Designing an antibody against a bacterial decarboxylase

The target is bacterial 2-oxo-4-hydroxy-4-carboxy-5-ureidoimidazoline decarboxylase, an enzyme of uric acid breakdown. The site is mostly helical, with a few loop residues, and mixes hydrophobic, polar and charged side chains.

Target sequence: MDISEFNSKNEEQIREELSRCCGSRNWVNCMLSSRPFNGLDQMLEIADKCWEQTNEEDWLESFHHHPKIGDIESLAKKFASTSNMAGDEQSGVKNADMKILQALAEGNRDYEEKFGFIFIVYASGKRAEEMLGILNERMNNDRYSEIRIAAAEQHKITRLRITKMFA

The binder is an antibody Fv, numbered sequentially along each chain, and it starts as: VH: QVQLQQSGPELVRPGVSVKISCKGSGYTFTGYSMHWVKQSHAKSLEWIGVFYIRYDFGNYNQKFKGRATMTVDKSSSTAYMELARLTSEDSAIYYCARVGPYSTGGSALKYWGQGTSVTVSS VL: DIVLTQSPASLAVSLGQRATISCRASESLDDFLYIGLNWFQQKPGQPPKLLISAASNRASGVPARFIGSGSGTDFSLNIHPVEEDDTAMYFCQQSYSSSRTFGGGTKLEIK

In silico complex, binder last:
Amino acid sequence: MDISEFNSKNEEQIREELSRCCGSRNWVNCMLSSRPFNGLDQMLEIADKCWEQTNEEDWLESFHHHPKIGDIESLAKKFASTSNMAGDEQSGVKNADMKILQALAEGNRDYEEKFGFIFIVYASGKRAEEMLGILNERMNNDRYSEIRIAAAEQHKITRLRITKMFA
Amino acid sequence: QVQLQQSGPELVRPGVSVKISCKGSGYTFTGYSMHWVKQSHAKSLEWIGVFYIRYDFGNYNQKFKGRATMTVDKSSSTAYMELARLTSEDSAIYYCARVGPYSTGGSALKYWGQGTSVTVSS
Amino acid sequence: DIVLTQSPASLAVSLGQRATISCRASESLDDFLYIGLNWFQQKPGQPPKLLISAASNRASGVPARFIGSGSGTDFSLNIHPVEEDDTAMYFCQQSYSSSRTFGGGTKLEIK
């Protein structure tokens, strides 16, 4: 889809597209009021500005729209279903994969118990081991600091999703 | 205050193992991972790996995988790094290190042990 | 692994002048809201001491004359004015990935 086609959609259609990028209604409304968009780069700049105006309630709203990812079953499916790499990938990692998956599952549960929201991380290109490292470090934060980091991670996801709309 | 106290110098022959200890104090030991870093006499620094104490699991630099083994004793707040099949190239100072608080730039290695000198001589 | 290339390998600077140390990464170290590059100072017989985190954030107790800057793949540490106590090795280090890597180091000497 190009930007011209996106700008020609009605408000409800554009609202649905923006909501798939970020589940914060205040962010979506800010984006809608900034129409029409003059290009991807300008749209991303507006997305950044709209996100800067959001608060904790908006962040929690956006987090709630993410599926829960991190129970053992979901993690196993995620890595098993990427079998396109299976033939010549890391055969020596299979037992380590289960330990990593178990640690991620435990960590995600502990994170949500501690902070009251799910672990939000921009995971594009990151291995499970890197995700575990990030989770372990973030577990040491107080909630005030952690929710701000999670909001920043959410915005990275939002920018990626906007970019993918126009790929 | 966060302190990392390492075991003393080691003089060993080629082919044996060495096990270095690092005792953490002044913080919740199990709440942080422990990193290990090698510094050769040419002053270059190499990351050996990280042990996630909370999860009892290590992630190793590929160069050291199979030779380095990281473990912990939670009851004594002590981390260990054992390096096997030593050669003269393993003569170095070995550090334990802990990250500071996570921030927008990730966590930097803020707290360091005093270092353990290992000399491998024939 | 992310390779960090420091330059120069050594430099000698007169008291009160500017020392500039560069660090180039084999891939980008920034990710919107943070930059995974740090600077360390190391004096003989001591462990490394954190100077700068996140490319530009001075650690507690580090003088304002230490200024980190840069983004993407290109970073620098500026020391101005240089003082006698600044004679040391300086290392950049990336924390962008869990497998931390270090630059080769730069020896700073005061003329």
């Amino acid at each position: 889809m190009d930007i011209s086609e996106f700008n020609s959609k009605n408000e409800e259609q554009i609202r649905e597209e923006l909501s798939r990028c970020c589940g914060s209604r205040n962010w979506v409304n800010c984006m809608l009021s900034s129409r029409p968009f003059n290009g991807l780069d300008q749209m991303l700049e507006i997305a950044d500005k709209c996100w800067e105006q959001t608060n904790e309630e908006d962040w929690l709203e956006s987090f709630h729209h993410h599926p829960k990812i991190g129970d053992i079953e979901s993690l196993a499916k995620k890595f098993a279903s990427t079998s396109n790499m299976a033939g010549d990938e890391q055969s020596g990692v299979k037992n380590a994969d289960m330990k990593i998956l178990q640690a991620l599952a435990e960590g995600n549960r502990d994170y949500e118990e501690k902070f009251g929201f799910i672990f939000i991380v921009y995971a594009s290109g990151k291995r499970a081991e890197e995700m575990l490292g990030i989770l372990n470090e973030r577990m040491n934060n107080d909630r005030y600091s952690e929710i701000r980091i999670a909001a920043a991670e959410q915005h990275k996801i939002t920018r990626l999703r906007i970019t993918k709309m126009f790929a | 205050q966060v302190q990392l106290q390492q075991s003393g110098p080691e003089l060993v022959r080629p082919g044996v193992s060495v096990k270095i200890s690092c005792k953490g104090s002044g913080y919740t030991f199990t709440g942080y991972s422990m990193h290990w870093v090698k510094q050769s006499h040419a002053k270059s620094l190499e990351w050996i790996g990280v042990f996630y104490i909370r999860y009892d699991f290590g992630n190793y630099n590929q160069k050291f995988k199979g030779r380095a083994t990281m473990t912990v004793d939670k009851s004594s707040s002590t981390a260990y790094m054992e390096l096997a099949r030593l050669t003269s190239e393993d003569s170095a100072i070995y550090y334990c290190a802990r990250v500071g608080p996570y921030s927008t730039g990730g966590s930097a290695l803020k707290y360091w042990g005093q270092g353990t000198s290992v000399t491998v001589s024939s | 692994d992310i390779v960090l290339t420091q330059s120069p390998a050594s430099l000698a600077v007169s008291l009160g002048q500017r020392a500039t140390i560069s660090c180039r990464a084999s891939e980008s170290l920034d990710d919107f809201l943070y930059i995974g590059l740090n600077w360390f100072q190391q004096k003989p017989g001591q462990p490394p001491k954190l100077l700068i985190s996140a490319a530009s954030n001075r650690a507690s107790g580090v003088p304002a004359r230490f200024i980190g800057s840069g983004s993407g793949t290109d970073f620098s540490l500026n020391i101005h004015p240089v003082e006698e106590d600044d004679t040391a090795m300086y290392f950049c280090q990336q924390s962008y990935s869990s497998s931390r890597t270090f630059g080769g180091g730069t020896k700073l000497e005061i003329k």

Every structure and outcome here comes from computation, and none has been measured.

Problem: What happens on swapping heavy Gly31 to Ser, in CDR-H1?

Solution: Predicted binding is essentially unchanged. Either residue hydrogen bonds to target Asn140 through its backbone, so the small side chain probably adds little. The working design, the best so far, keeps glycine.

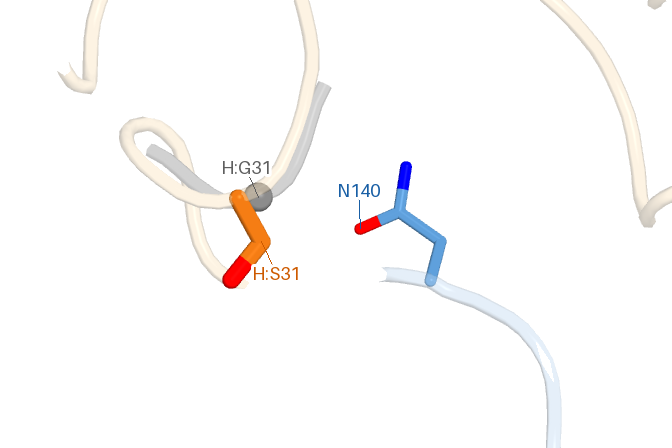
Heavy Gly31 to Ser beside target Asn140, with the old residue gray, the new orange and the target blue. Only one of the repeated predictions is pictured each time, with dashes for its possible hydrogen bonds; the text goes by what most predictions agree on, which may be fewer bonds.

Problem: How does heavy Arg54 to Gln, in CDR-H2, fare?

Solution: It scores below the working design. Arginine hydrogen bonds to target Asn136 and Asn140 and rests against Met139. The variant cannot be placed reliably, but the shorter glutamine plausibly fails to span that network.

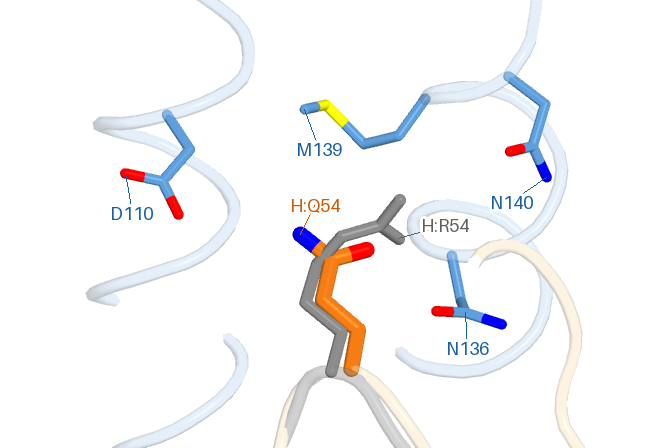
Heavy Arg54 to Gln, with target Asp110, Asn136, Met139 and Asn140.

Problem: And next door, heavy Tyr55 to Met?

Solution: Predicted binding is greatly reduced. Tyrosine lies across target Ala103, Gly107, Leu132 and Asn136, where the small residues seem to leave room for a flat ring. Flexible methionine yields no dependable model of the complex.

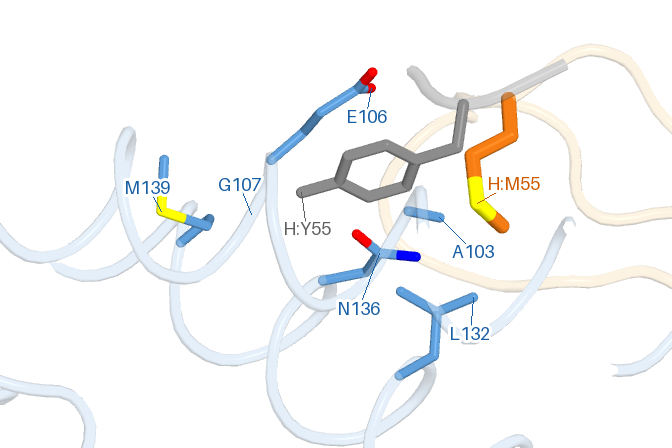
Heavy Tyr55 to Met, with target residues including Ala103, Gly107, Leu132 and Asn136.

Problem: What about heavy Tyr55 to Thr?

Solution: This design underperforms in silico. Threonine still touches target Ala103 and Leu132 but misses Gly107 and Asn136, while heavy Phe57 trades target Lys99 for Glu129. Both swaps suggest that the ring's breadth matters, and tyrosine stays.

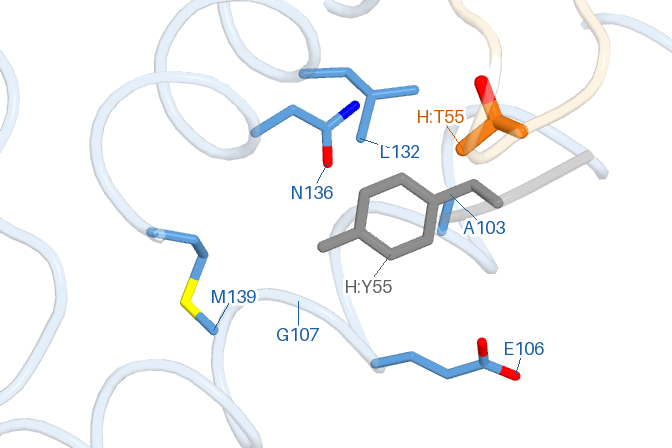
Heavy Tyr55 to Thr, with target residues including Ala103, Gly107, Leu132 and Asn136.

Problem: What follows from pairing heavy Tyr32 to Ser, in CDR-H1, with heavy Phe57 to Gln, in CDR-H2?

Solution: The design is expected to be a much weaker binder. Before the swaps, tyrosine meets target Asn140 and phenylalanine covers target Lys99, Ile100 and Leu132. Afterward the arrangement is uncertain. Lost aromatic packing is a likely cause, though the blame cannot be divided.

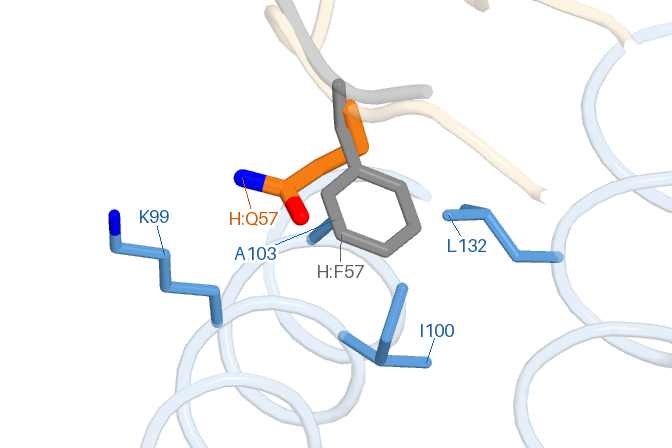
Heavy Phe57 to Gln, with target Lys99, Ile100, Ala103 and Leu132.

Problem: How does heavy Tyr32 to Val do alone?

Solution: Predicted binding is reduced. Tyrosine's contact with target Asn140 may need more reach than valine offers, although the variant's own contacts are unresolved. The starting sequence remains the working design.

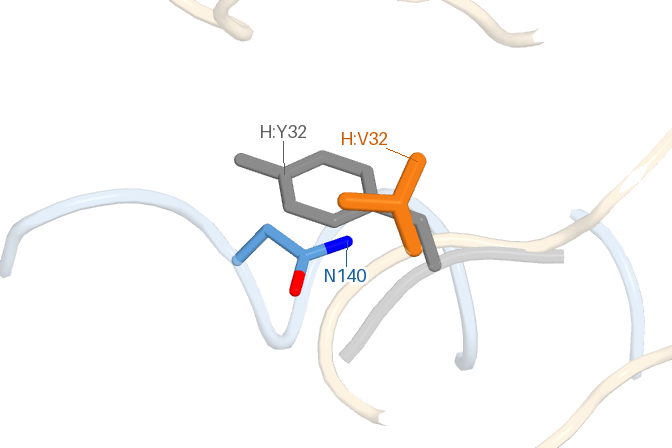
Heavy Tyr32 to Val near target Asn140, with the variant overlaid on the earlier design's pose.

Problem: In CDR-H3, what comes of heavy Gly106 to Leu?

Solution: Predicted binding is improved. Glycine has no lasting contact, whereas leucine settles against target Glu130, Gly133 and Ile134, and heavy Ser107 gains a backbone hydrogen bond to target Glu137. Leucine probably fills the space that target Gly133 leaves on the helix. This becomes the working design.

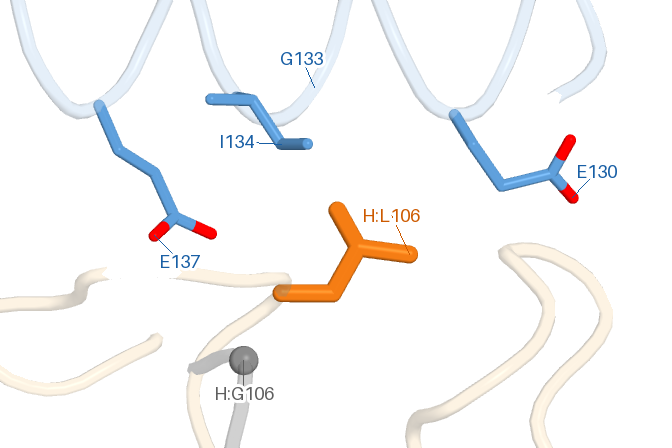
Heavy Gly106 to Leu, with target Glu130, Gly133, Ile134 and Glu137, and the old binder overlaid on the new pose.

Problem: Back in CDR-H2, what does heavy Tyr52 to Asn do?

Solution: The design scores below the working design. Tyrosine spans target Leu132, Gly133 and Asn136, while asparagine reaches only Asn136. Heavy Ser107 loses its backbone bond to target Glu137, and heavy Phe57 exchanges target Ala103 for Glu129. A new hydrogen bond from heavy Ser33 to target Asn136 apparently cannot compensate.

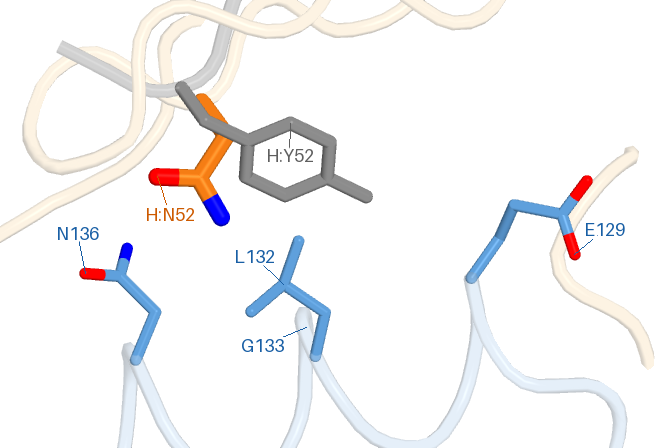
Heavy Tyr52 to Asn, with target Glu129, Leu132, Gly133 and Asn136.

Problem: What if heavy Asn59 to Asp, in CDR-H2, accompanies heavy Ser107 to Arg, in CDR-H3?

Solution: The design scores about level with the working design. Aspartate forms a salt bridge with target Arg127 but, like asparagine, sits against target Glu129, now a like charge. Arginine replaces serine's hydrogen bonds to target Glu137 with packing and a salt bridge, while heavy Leu106 loses target Ile134. Gains and costs may cancel, and neither swap is kept.

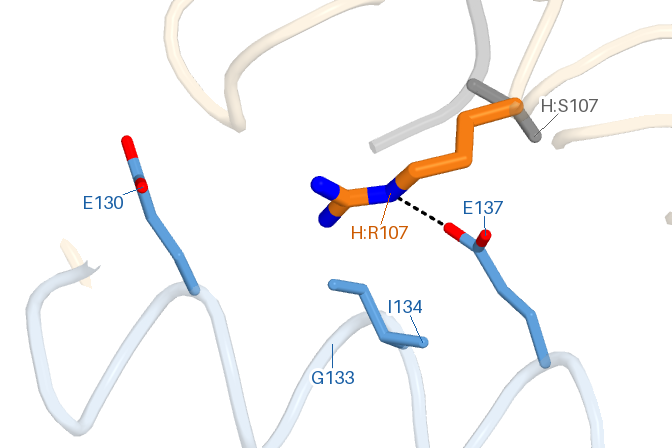
Heavy Ser107 to Arg, with target Glu130, Gly133, Ile134 and Glu137.

Problem: What is the effect of heavy Ser103 to Gly, in CDR-H3?

Solution: Predicted binding is about the same. Neither residue engages the target consistently, which may be why. Serine stays.

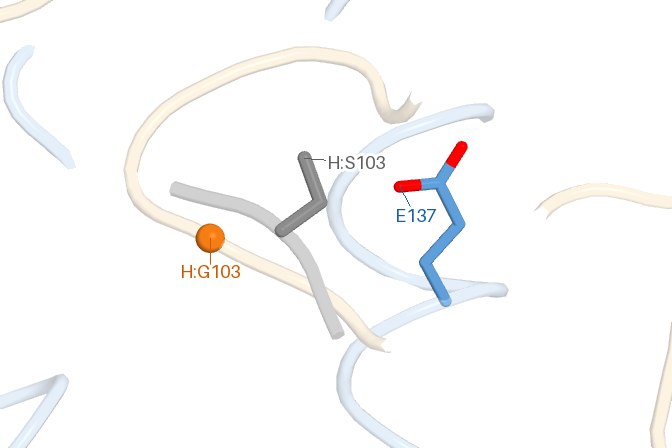
Heavy Ser103 to Gly, with target Glu137.

Problem: In the same loop, how does heavy Gly105 to Ile fare?

Solution: A weaker binder is expected. Glycine grazes target Ile134 and Glu137, isoleucine only brushes target Asn141 and Ile149, and heavy Arg54 loses its hydrogen bond to the backbone of target Asn136. These contacts explain little, though a branched residue may hinder a loop shape that glycine allows.

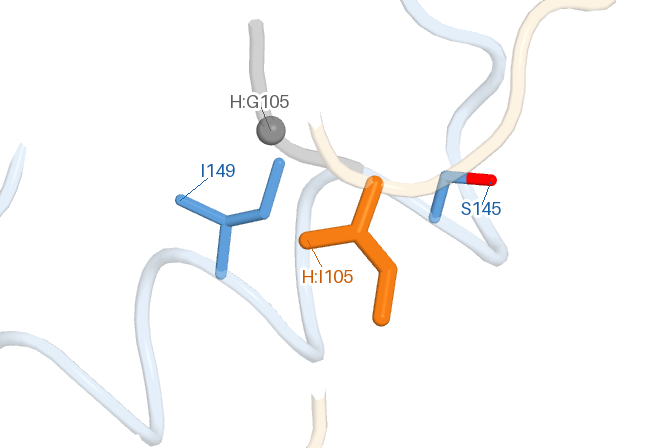
Heavy Gly105 to Ile, with target Ser145 and Ile149, and the old binder overlaid on the new pose.

Problem: What happens with heavy Ser107 to Trp?

Solution: It underperforms badly in silico. Serine hydrogen bonds to target Glu137 through both backbone and side chain, and the variant has no trustworthy placement. Since arginine is tolerated in the paired swap, the trouble is probably rigid bulk without a complementary charge, rather than size alone.

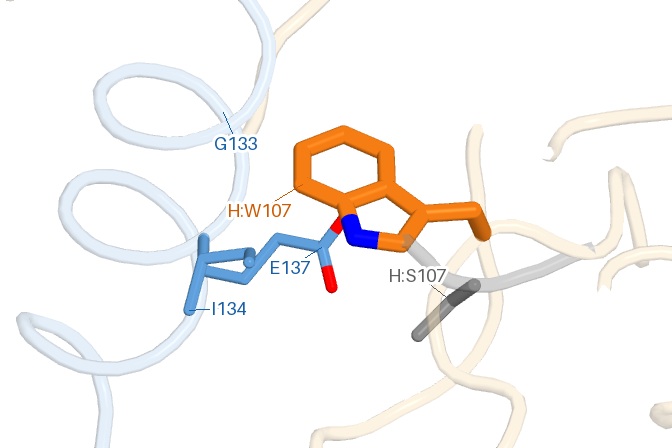
Heavy Ser107 to Trp, with target Gly133, Ile134 and Glu137, and the variant overlaid on the earlier design's pose.

Problem: What does light Tyr34 to Asp, in CDR-L1, do?

Solution: It scores above the working design. Tyrosine has no steady partner, whereas aspartate forms a salt bridge with target Lys156. That pairing seems to outweigh the loss of the bond between heavy Arg54 and the backbone of target Asn136. The swap joins heavy Leu106 in the working design.

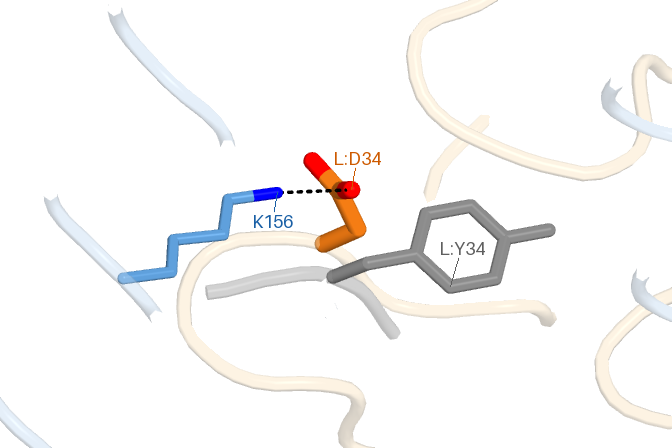
Light Tyr34 to Asp, with target Lys156.

Problem: What results from heavy Phe57 to Tyr together with light Ser97 to Lys, in CDR-L3?

Solution: The pair outperforms the working design in silico, and both swaps are kept. Tyrosine preserves the ring's contacts with target Lys99, Ile100 and Leu132. Lysine gives up serine's hydrogen bond to target Glu130 and only skims that residue and Gly125, while heavy Asn59 gains contact with target Glu129. The contacts give no clear explanation, and neither swap can be credited alone.

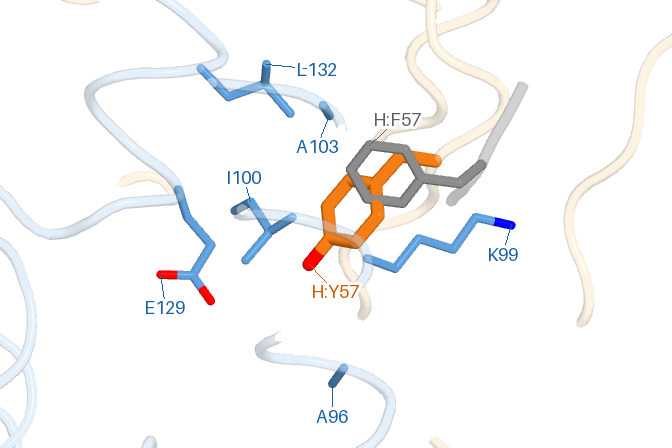
Heavy Phe57 to Tyr, with target residues including Lys99, Ile100, Glu129 and Leu132.

The best design overall carries heavy Phe57 to Tyr, heavy Gly106 to Leu, light Tyr34 to Asp and light Ser97 to Lys. It is expected to be a much stronger binder than the start, and its interface is modelled with confidence.

Final sequence: VH: QVQLQQSGPELVRPGVSVKISCKGSGYTFTGYSMHWVKQSHAKSLEWIGVFYIRYDYGNYNQKFKGRATMTVDKSSSTAYMELARLTSEDSAIYYCARVGPYSTGLSALKYWGQGTSVTVSS VL: DIVLTQSPASLAVSLGQRATISCRASESLDDFLDIGLNWFQQKPGQPPKLLISAASNRASGVPARFIGSGSGTDFSLNIHPVEEDDTAMYFCQQSYKSSRTFGGGTKLEIK

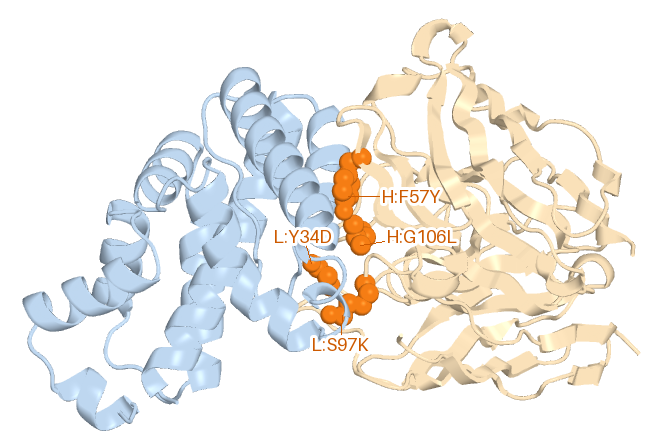
The whole final complex, with the target pale blue, the binder pale orange and side chains that differ from the start as orange spheres.

What, then, does this target want? The predictions favor aromatic rings at heavy 52, 55 and 57, gathered around target Leu132, with heavy Arg54 hydrogen bonding to target Asn136 and Asn140, and heavy Tyr32 beside the latter. In CDR-H3 they favor leucine at heavy 106 over target Gly133, flanked by glycine at heavy 105 and, at heavy 107, a polar partner for target Glu137.

On the light chain, they favor an acidic residue at 34 facing target Lys156, even with target Glu153 nearby. The model also places heavy Tyr102 against target Arg138 and Ile149, light Phe32 against target Tyr122, Lys156 and Arg159, and light Asp31 in a salt bridge with target Lys126, though no swap tests these.

The predictions argue against trading the heavy chain's tested rings for nonaromatic side chains, replacing heavy Arg54 with a shorter neutral residue, and adding branched bulk at heavy 105 or a large ring at heavy 107.